Q: What is the target, and where does the binder sit?

A: It is the iron donor protein CyaY from an unclassified Blastocatellia bacterium. A nanobody is modelled against a site made mostly of beta strands and adjoining loops. Every structure and binding outcome here is computed, and none is measured.

Q: The target sequence is: MTVEVYMSHTMSEAEFVEKAEETIAELEKAYSRLAEELDLDIEVEGGVLTVTFEEGEPGKYIVSPNSSARQVWLSARVSSFKFDWSQEKGTFVIASTGEAIRDVMTRLTREQLGDPGISL

The starting nanobody, numbered sequentially without an antibody scheme, is: QVQLQESGGGLVQAGSSLRLACAATGSNFSVIQMGWYRQAPGKQRGMVAIILRDGAAKYADSVKGRFTISRDNAKNTVYLQMNSLKPEDTATYYCHAFVLIRVGTYLEADEYWGQGTQVTVSS

Structure prediction before any mutation:
């Protein structure tokens, strides 16, 4: 089976793990700051971030790596998203739109809490 | 690791009902969401219905009011009750699960698909 190869390079597993861990740590810190004012709970276990909301409609956001795909996956209620590393933007993005994971999660959190002033 | 087993497809006349079932089995996993997708010949696979463990569900517009997704909390099993079937519902129906897998001290996201079950609705 032949796979079409682009001119851009593929991220190594070690590089992916590093970037995914850094991204999850940044998100954990941002949500921990929000938790100082809001009723939400943050847990990182096994390299997976879980944000549990008690305000708005109860629910969880789960951010988890998939090393084989070199992707970070987000489950947010009944929506799911897959993010690829962008060398240009220095963050994980939705390949088709270029939207960064932090921006997606900010938008979802604003919707979850009914608060357009939320900033991650 | 995780295996999805679908059942309940078949050939029926328009206006009939069918009920699909899908069970997720395996070890060292937890289910985030499960659902049903379908693919007719010459079309891309599309979402039909998905459900979370807490019962939150989402449906494609084309099936709202006719299809109901439900779950059995104890068995990692989902059901799709399909009422008022139309010829347009003819497709292969695939079970899908979005899971977390424990790998040593880490968790990784993964997804699994069933092999598909055929639903054919004759006019």
């Amino acid at each position: 089976m032949t796979v079409e190869v682009y001119m851009s390079h593929t991220m190594s597993e070690a590089e992916f793990v590093e970037k995914a861990e850094e991204t999850i740590a940044e998100l954990e810190k941002a949500y921990s700051r929000l938790a100082e004012e809001l009723d939400l709970d943050i847990e990182v276990e096994g390299g997976v971030l879980t944000v549990t909301f008690e305000e708005g409609e109860p629910g969880k956001y789960i951010v988890s790596p998939n090393s084989s795909a070199r992707q970070v996956w987000l489950s947010a209620r009944v929506s799911s998203f897959k993010f690829d590393w962008s060398q240009e933007k220095g963050t994980f993005v939705i390949a088709s739109t270029g939207e960064a994971i932090r921006d997606v999660m900010t938008r979802l959190t604003r919707e979850q809490l009914g608060d357009p002033g939320i900033s991650l | 690791q995780v295996q999805l087993q679908e059942s309940g497809g078949g050939l029926v006349q328009a206006g009939s009902s069918l009920r699909l079932a899908c069970a997720a089995t395996g070890s060292n996993f937890s289910v985030i969401q499960m659902g049903w997708y379908r693919q007719a010949p010459g079309k891309q696979r599309g979402m039909v219905a998905i459900i979370l463990r807490d019962g939150a569900a989402k449906y494609a517009d084309s099936v709202k009011g006719r299809f109901t997704i439900s779950r059995d909390n104890a068995k990692n099993t989902v059901y799709l009750q399909m009422n008022s079937l139309k010829p347009e519902d003819t497709a292969t129906y695939y079970c899908h699960a979005f899971v977390l897998i424990r790998v040593g001290t880490y968790l990784e996201a993964d997804e699994y698909w069933g092999q598909g079950t055929q639903v054919t609705v004759s006019s």

Binder Ile32, in CDR1, rests against target Ile62. Is my colleague correct that Ile32Leu is predicted to bind more poorly?

A: Yes, far more poorly, and no reliable pose emerges. Leucine is as large and hydrophobic but branches farther from the backbone, so shape probably matters here.

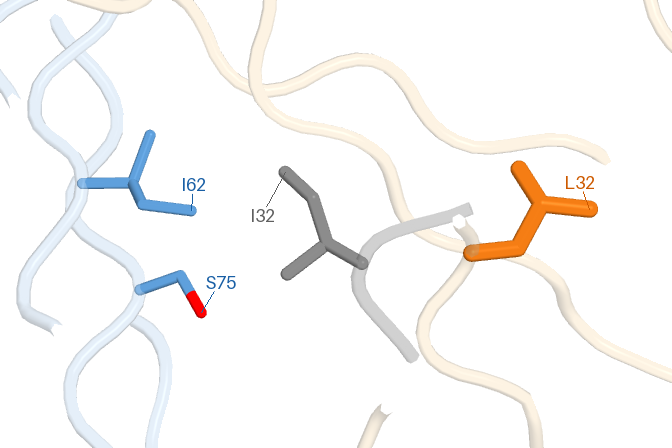
Ile32Leu is laid onto the earlier pose near target Ile62 and Ser75, with the old side chain gray, the new one orange and target residues blue. The close-ups each come from a single predicted structure, whose polar contacts are dashed; the text follows the consensus of the predictions, so the two can differ.

Q: Binder Leu100, in CDR3, touches target Val48. What is your best estimate for Leu100Pro?

A: Predicted binding weakens sharply, with no dependable placement. Proline shortens the hydrophobic reach and constrains the backbone, either of which could unseat the loop.

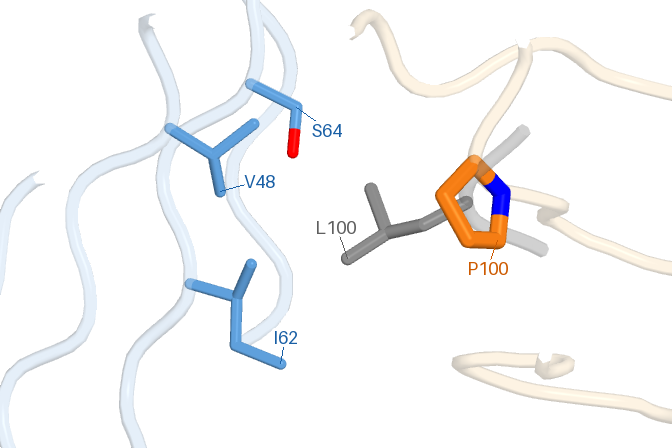
Leu100Pro is shown with target Val48, Ile62 and Ser64.

Q: Binder Leu52, in CDR2, contacts target Arg77 and Val78. In CDR3, Leu107 meets target Glu45, Gly46 and Val48, while Asp110 grazes target Asn66 and Trp73. Is Leu52Glu+Leu107Tyr+Asp110Val modelled as tighter or looser?

A: Looser. Glu52 hydrogen-bonds to the Val78 backbone but loses Arg77, Tyr107 keeps leucine's contacts and lies against Gly46, and Val110 only brushes Trp73. A charge beside hydrophobic Val78 may be costly, but no single mutation can be blamed.

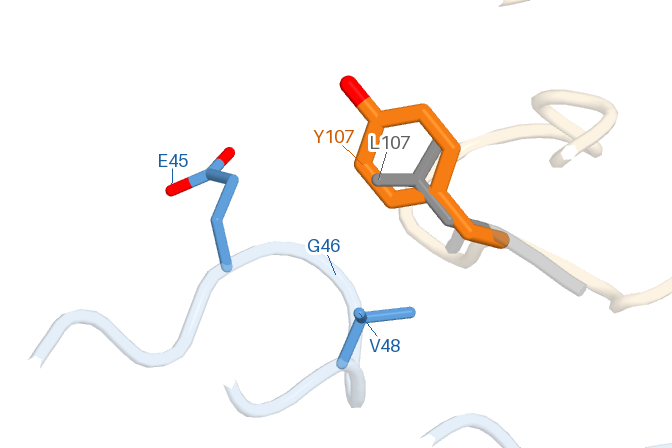
Leu107Tyr is shown with target Glu45, Gly46 and Val48.

Q: Binder Gln33, in CDR1, only skims target Arg77 and Val78. What is the expected outcome of Gln33Met?

A: Probably improved binding, so this becomes the best design so far. Met33 settles against Val78, while binder Ile50 loses that contact. A flexible nonpolar chain likely suits valine better than a polar amide does.

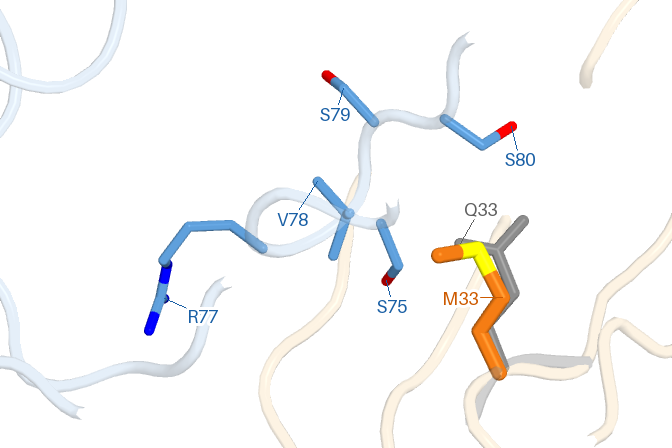
Gln33Met is shown with target Ser75, Arg77, Val78, Ser79 and Ser80.

Q: Binder Met33 now contacts target Val78. In CDR3, Tyr106 lies against target Gly46, and Glu111 touches target Trp73 and forms a salt bridge with Lys82. Is predicted binding preserved, improved or reduced by Met33Ser+Tyr106Asn+Glu111Phe?

A: Greatly reduced, with no trustworthy pose. The variant gives up nonpolar surface and the charge facing Lys82 together, so their costs cannot be separated.

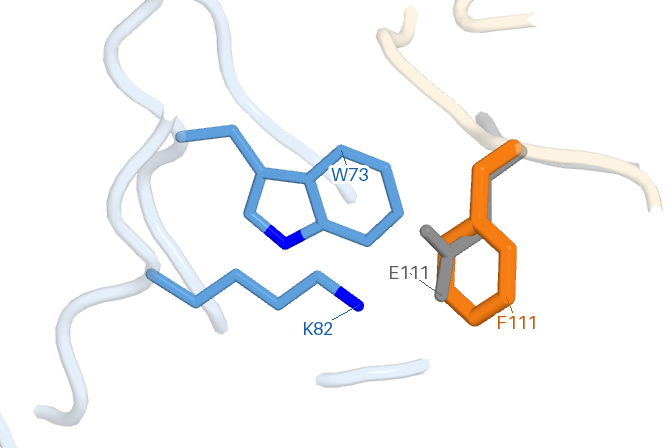
Glu111Phe is laid onto the earlier pose beside target Trp73 and Lys82.

Q: Binder Leu107 touches target Val48 and makes a backbone hydrogen bond with target Gly46. Would you expect Leu107Thr to loosen the hold?

A: Yes, the predicted hold loosens. Thr107 keeps both interactions, and nearby binder residues even gain contacts with target Ile62, Ser64 and Pro65. The contacts don't explain the loss, though a smaller, more polar residue may cover Val48 less well.

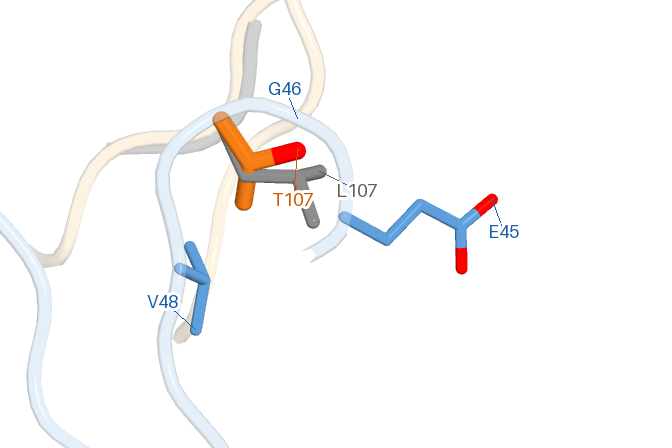
Leu107Thr is shown with target Glu45, Gly46 and Val48.

Q: Binder Ile101, in CDR3, has no lasting target contact. Does Ile101Val bind more poorly in the predictions, as my colleague thinks?

A: No, predicted binding is comparable, and Ile101 stays. Valine makes no steady contact either, so the missing methyl group probably matters little.

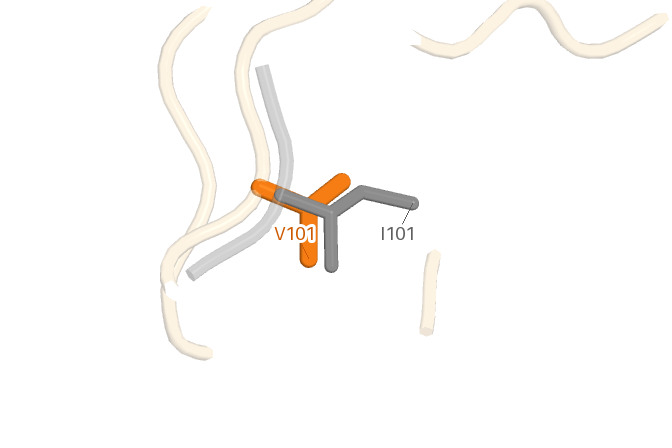
Ile101Val is shown with no target residue close enough to draw.

Q: Back at binder Leu100, against target Val48, do you estimate that Leu100Phe strengthens, weakens or preserves binding?

A: It weakens it greatly by this estimate, leaving no credible pose. With proline also poorly tolerated, hydrophobicity alone seems insufficient, and the space may require leucine's size and shape.

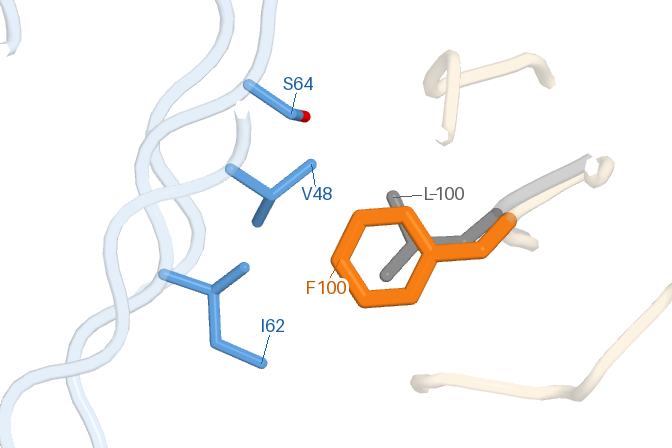
Leu100Phe is shown with target Val48, Ile62 and Ser64.

Q: Binder Asp110 lightly brushes target Asn66 and Trp73. Is Asp110Ile predicted to be tighter or looser than the best design so far?

A: Much looser. Ile110 only grazes Asn66, a change too small to explain the result. Aspartate may help shape CDR3 or favor solvent exposure, which would also fit the earlier variant containing Asp110Val.

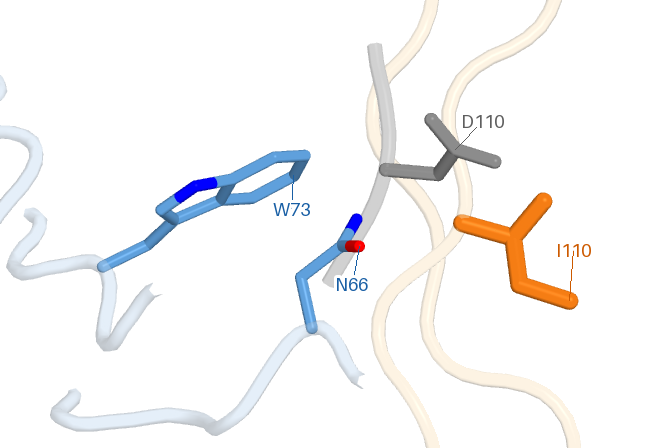
Asp110Ile is shown with target Asn66 and Trp73.

Q: Binder Leu52 lies against target Arg77 and Val78. What outcome is expected for Leu52Ile?

A: Binding probably improves, and Ile52 joins Met33 in the best design so far. It keeps the same partners, while binder Leu107 regains contact with target Glu45. Isoleucine's branching may fit this loop more snugly, though the contacts don't establish that.

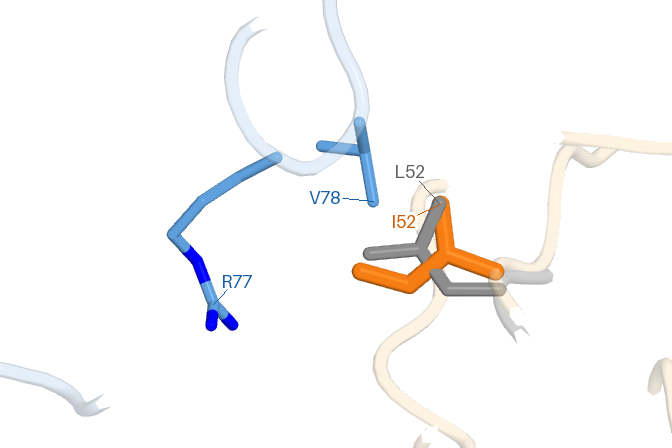
Leu52Ile is shown with target Arg77 and Val78.

Q: Binder Thr105, in CDR3, scarcely reaches target Gly46. Does Thr105Arg preserve, improve or reduce computed binding?

A: It preserves it, and the design keeps Thr105 at this step. Arginine also just skims Gly46, so its charge apparently finds no partner.

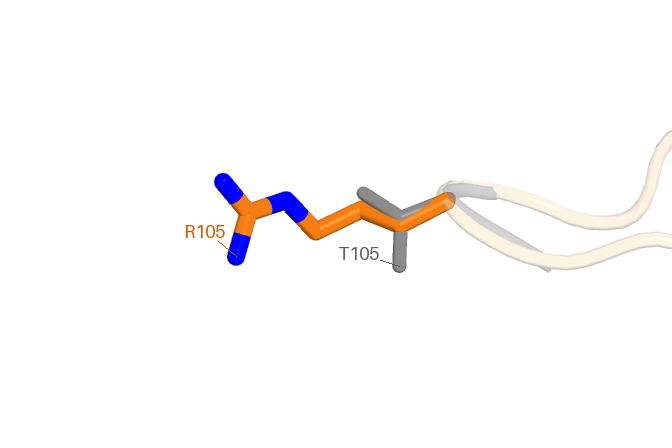
Thr105Arg is shown with no target residue near enough to draw.

Q: Binder Ala109, in CDR3, touches target Trp73, and its backbone hydrogen-bonds to target Pro65 and Asn66. Would you expect Ala109Leu to loosen the hold?

A: Yes, it loosens in the model. Leu109 adds contacts with target Ile62 and Ser64, but its backbone bond moves from Pro65 to Ser64, and binder Glu108 shifts its packing from target Ser67 to Asn66. The extra bulk seems to displace the loop.

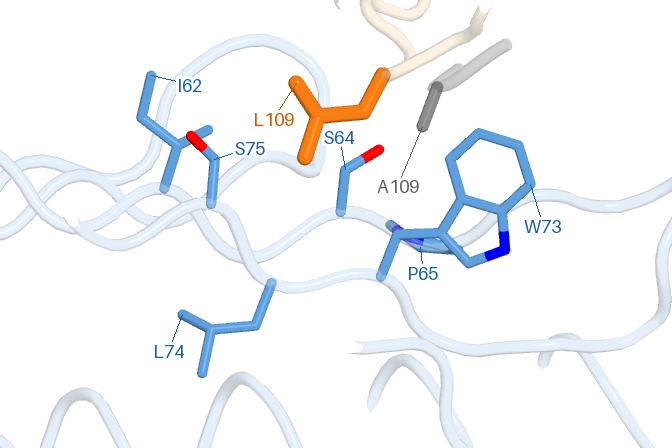
Ala109Leu is shown with target Ile62, Ser64, Pro65, Trp73, Leu74 and Ser75.

Q: Binder Ile32 still meets target Ile62. My colleague expects poorer binding from Ile32Val. Do the predictions agree?

A: No, computed binding is similar, and Ile32 stays. Valine keeps the Ile62 contact. Like isoleucine, and unlike leucine, it branches at the beta carbon, which may be what this position needs.

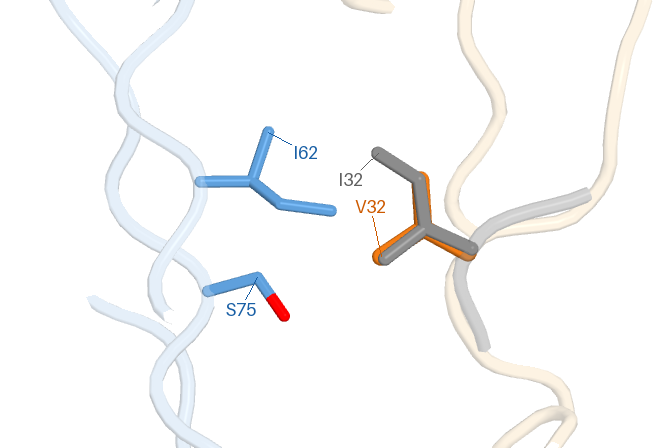
Ile32Val is shown with target Ile62 and Ser75.

Q: Binder Ile52 contacts target Arg77 and Val78, binder Asp54 in CDR2 forms a salt bridge with Arg77, and Ala109 meets target Pro65, Asn66 and Trp73. What is your estimate for Ile52Asp+Asp54Trp+Ala109Val?

A: Predicted binding weakens substantially. Asp52 keeps the same neighbors, but Trp54 trades the salt bridge for contact with target Lys60. Val109 leaves Pro65 and Trp73 for target Ser64, and binder Glu108 loses its bond to the side chain of target Ser67. Any of these could contribute.

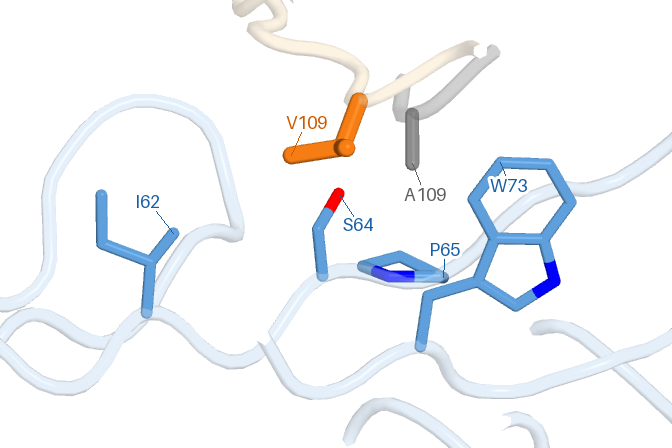
Ala109Val is shown with target Ile62, Ser64, Pro65 and Trp73.

Q: With binder Ala109 still against target Pro65, Asn66 and Trp73, is Ala109Ser modelled as tighter or looser?

A: Neither; predicted affinity is about equal, and Ala109 stays. Serine keeps alanine's contacts and adds hydrogen bonds to target Ser64 and the Pro65 backbone. Those may only repay the cost of taking its hydroxyl out of water. Small size appears to matter most.

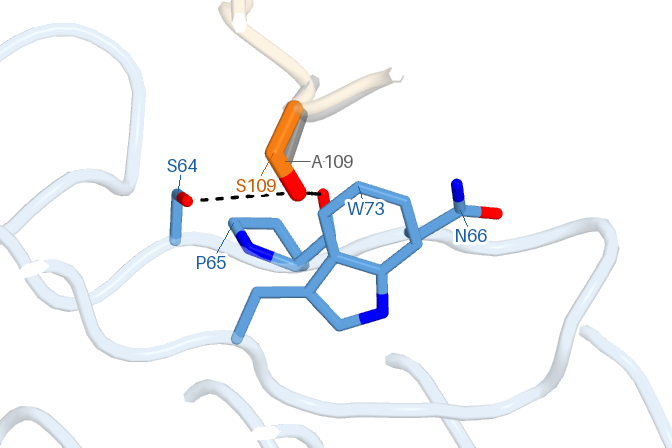
Ala109Ser is shown with target Ser64, Pro65, Asn66 and Trp73.

Q: Binder Ile52 rests on target Arg77 and Val78. What is the expected result of Ile52Arg?

A: Probably much diminished binding. Arg52 hydrogen-bonds to target Ser75 and the backbones of Lys60 and Arg77, but no longer lies against Arg77, and binder Glu108 loses its packing with target Ser67. A long positive side chain near lysine and arginine likely costs more than those bonds return.

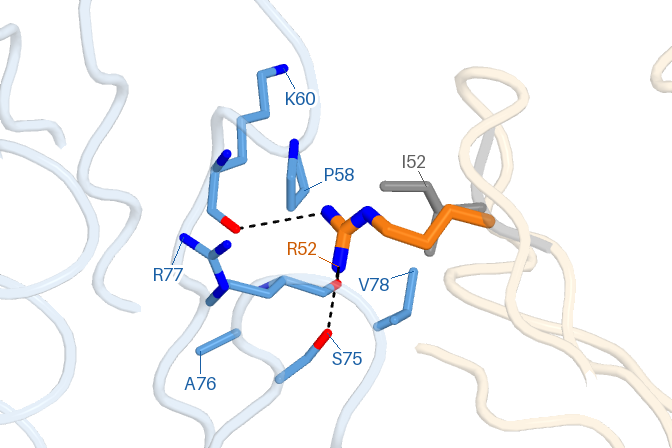
Ile52Arg is shown with target Pro58, Lys60, Ser75, Ala76, Arg77 and Val78.

Q: Binder Lys58, in CDR2, also touches target Val78. Is modelled binding preserved, improved or reduced by Lys58Trp?

A: Markedly reduced. Trp58 still meets Val78, but binder Ile52 loses that contact as Ile50 gains it. The large ring may crowd a well-fitted cluster.

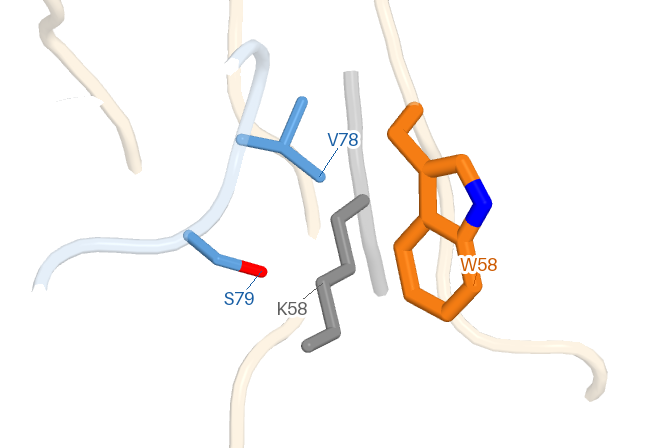
Lys58Trp is shown with target Val78 and Ser79.

Q: Binder Val31, in CDR1, has no steady target contact. In CDR3, Phe98 touches target Trp73, Ser75 and Ser80, and Thr105 skims target Gly46. Would you expect Val31Ile+Phe98Glu+Thr105Arg to loosen the hold?

A: No, the predicted hold tightens, and all three are kept. Glu98 retains Trp73, gives up Ser75 and hydrogen-bonds to Ser80. Ile31 makes no steady contact, and Arg105 only brushes Gly46. Since Thr105Arg alone changed little, the new polar bond is a plausible cause, but Phe98Glu is never isolated.

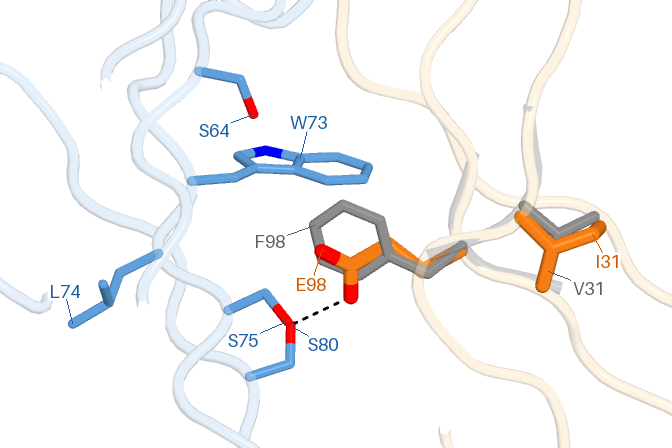
Phe98Glu and Val31Ile are shown with target Ser64, Trp73, Leu74, Ser75 and Ser80.

Q: Which design is best overall?

A: That one, carrying Val31Ile+Gln33Met+Leu52Ile+Phe98Glu+Thr105Arg. It is predicted to bind far better than the starting nanobody, with a confidently modelled interface.

Its sequence is: QVQLQESGGGLVQAGSSLRLACAATGSNFSIIMMGWYRQAPGKQRGMVAIIIRDGAAKYADSVKGRFTISRDNAKNTVYLQMNSLKPEDTATYYCHAEVLIRVGRYLEADEYWGQGTQVTVSS

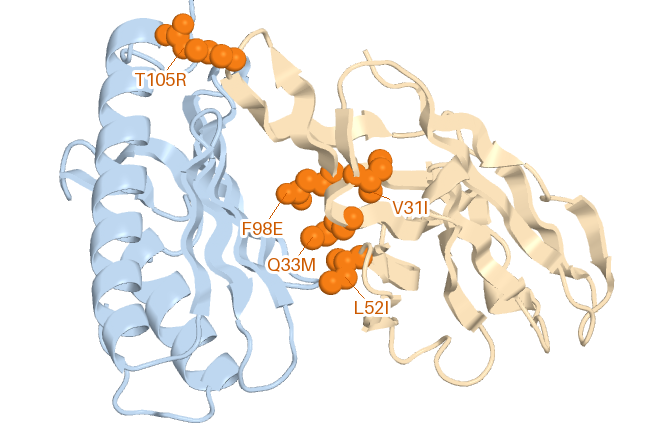
The final complex is shown with the target pale blue, the binder pale orange and side chains that differ from the start as orange spheres.

Q: What does this target want from a binder?

A: The predictions favor closely fitted nonpolar side chains: methionine at binder position 33 and isoleucine at 52 around target Val78, a beta-branched residue at 32 against target Ile62, and leucines at 100 and 107 over target Val48. Position 109 does best with alanine or serine, preserving backbone bonds to target Pro65 and Asn66.

The favored design also pairs binder Arg102 with target Glu45, Glu111 with target Lys82, Glu108 with target Ser67 and Glu98 with target Ser80, although none of these pairs is tested alone.

The predictions argue against charge at binder position 52, tryptophan at 58, proline or phenylalanine at 100, bulk at 109 and a hydrophobic replacement for Asp110. Extra contacts often accompany weaker predicted binding here, so keeping the existing fit appears to matter more than adding to it.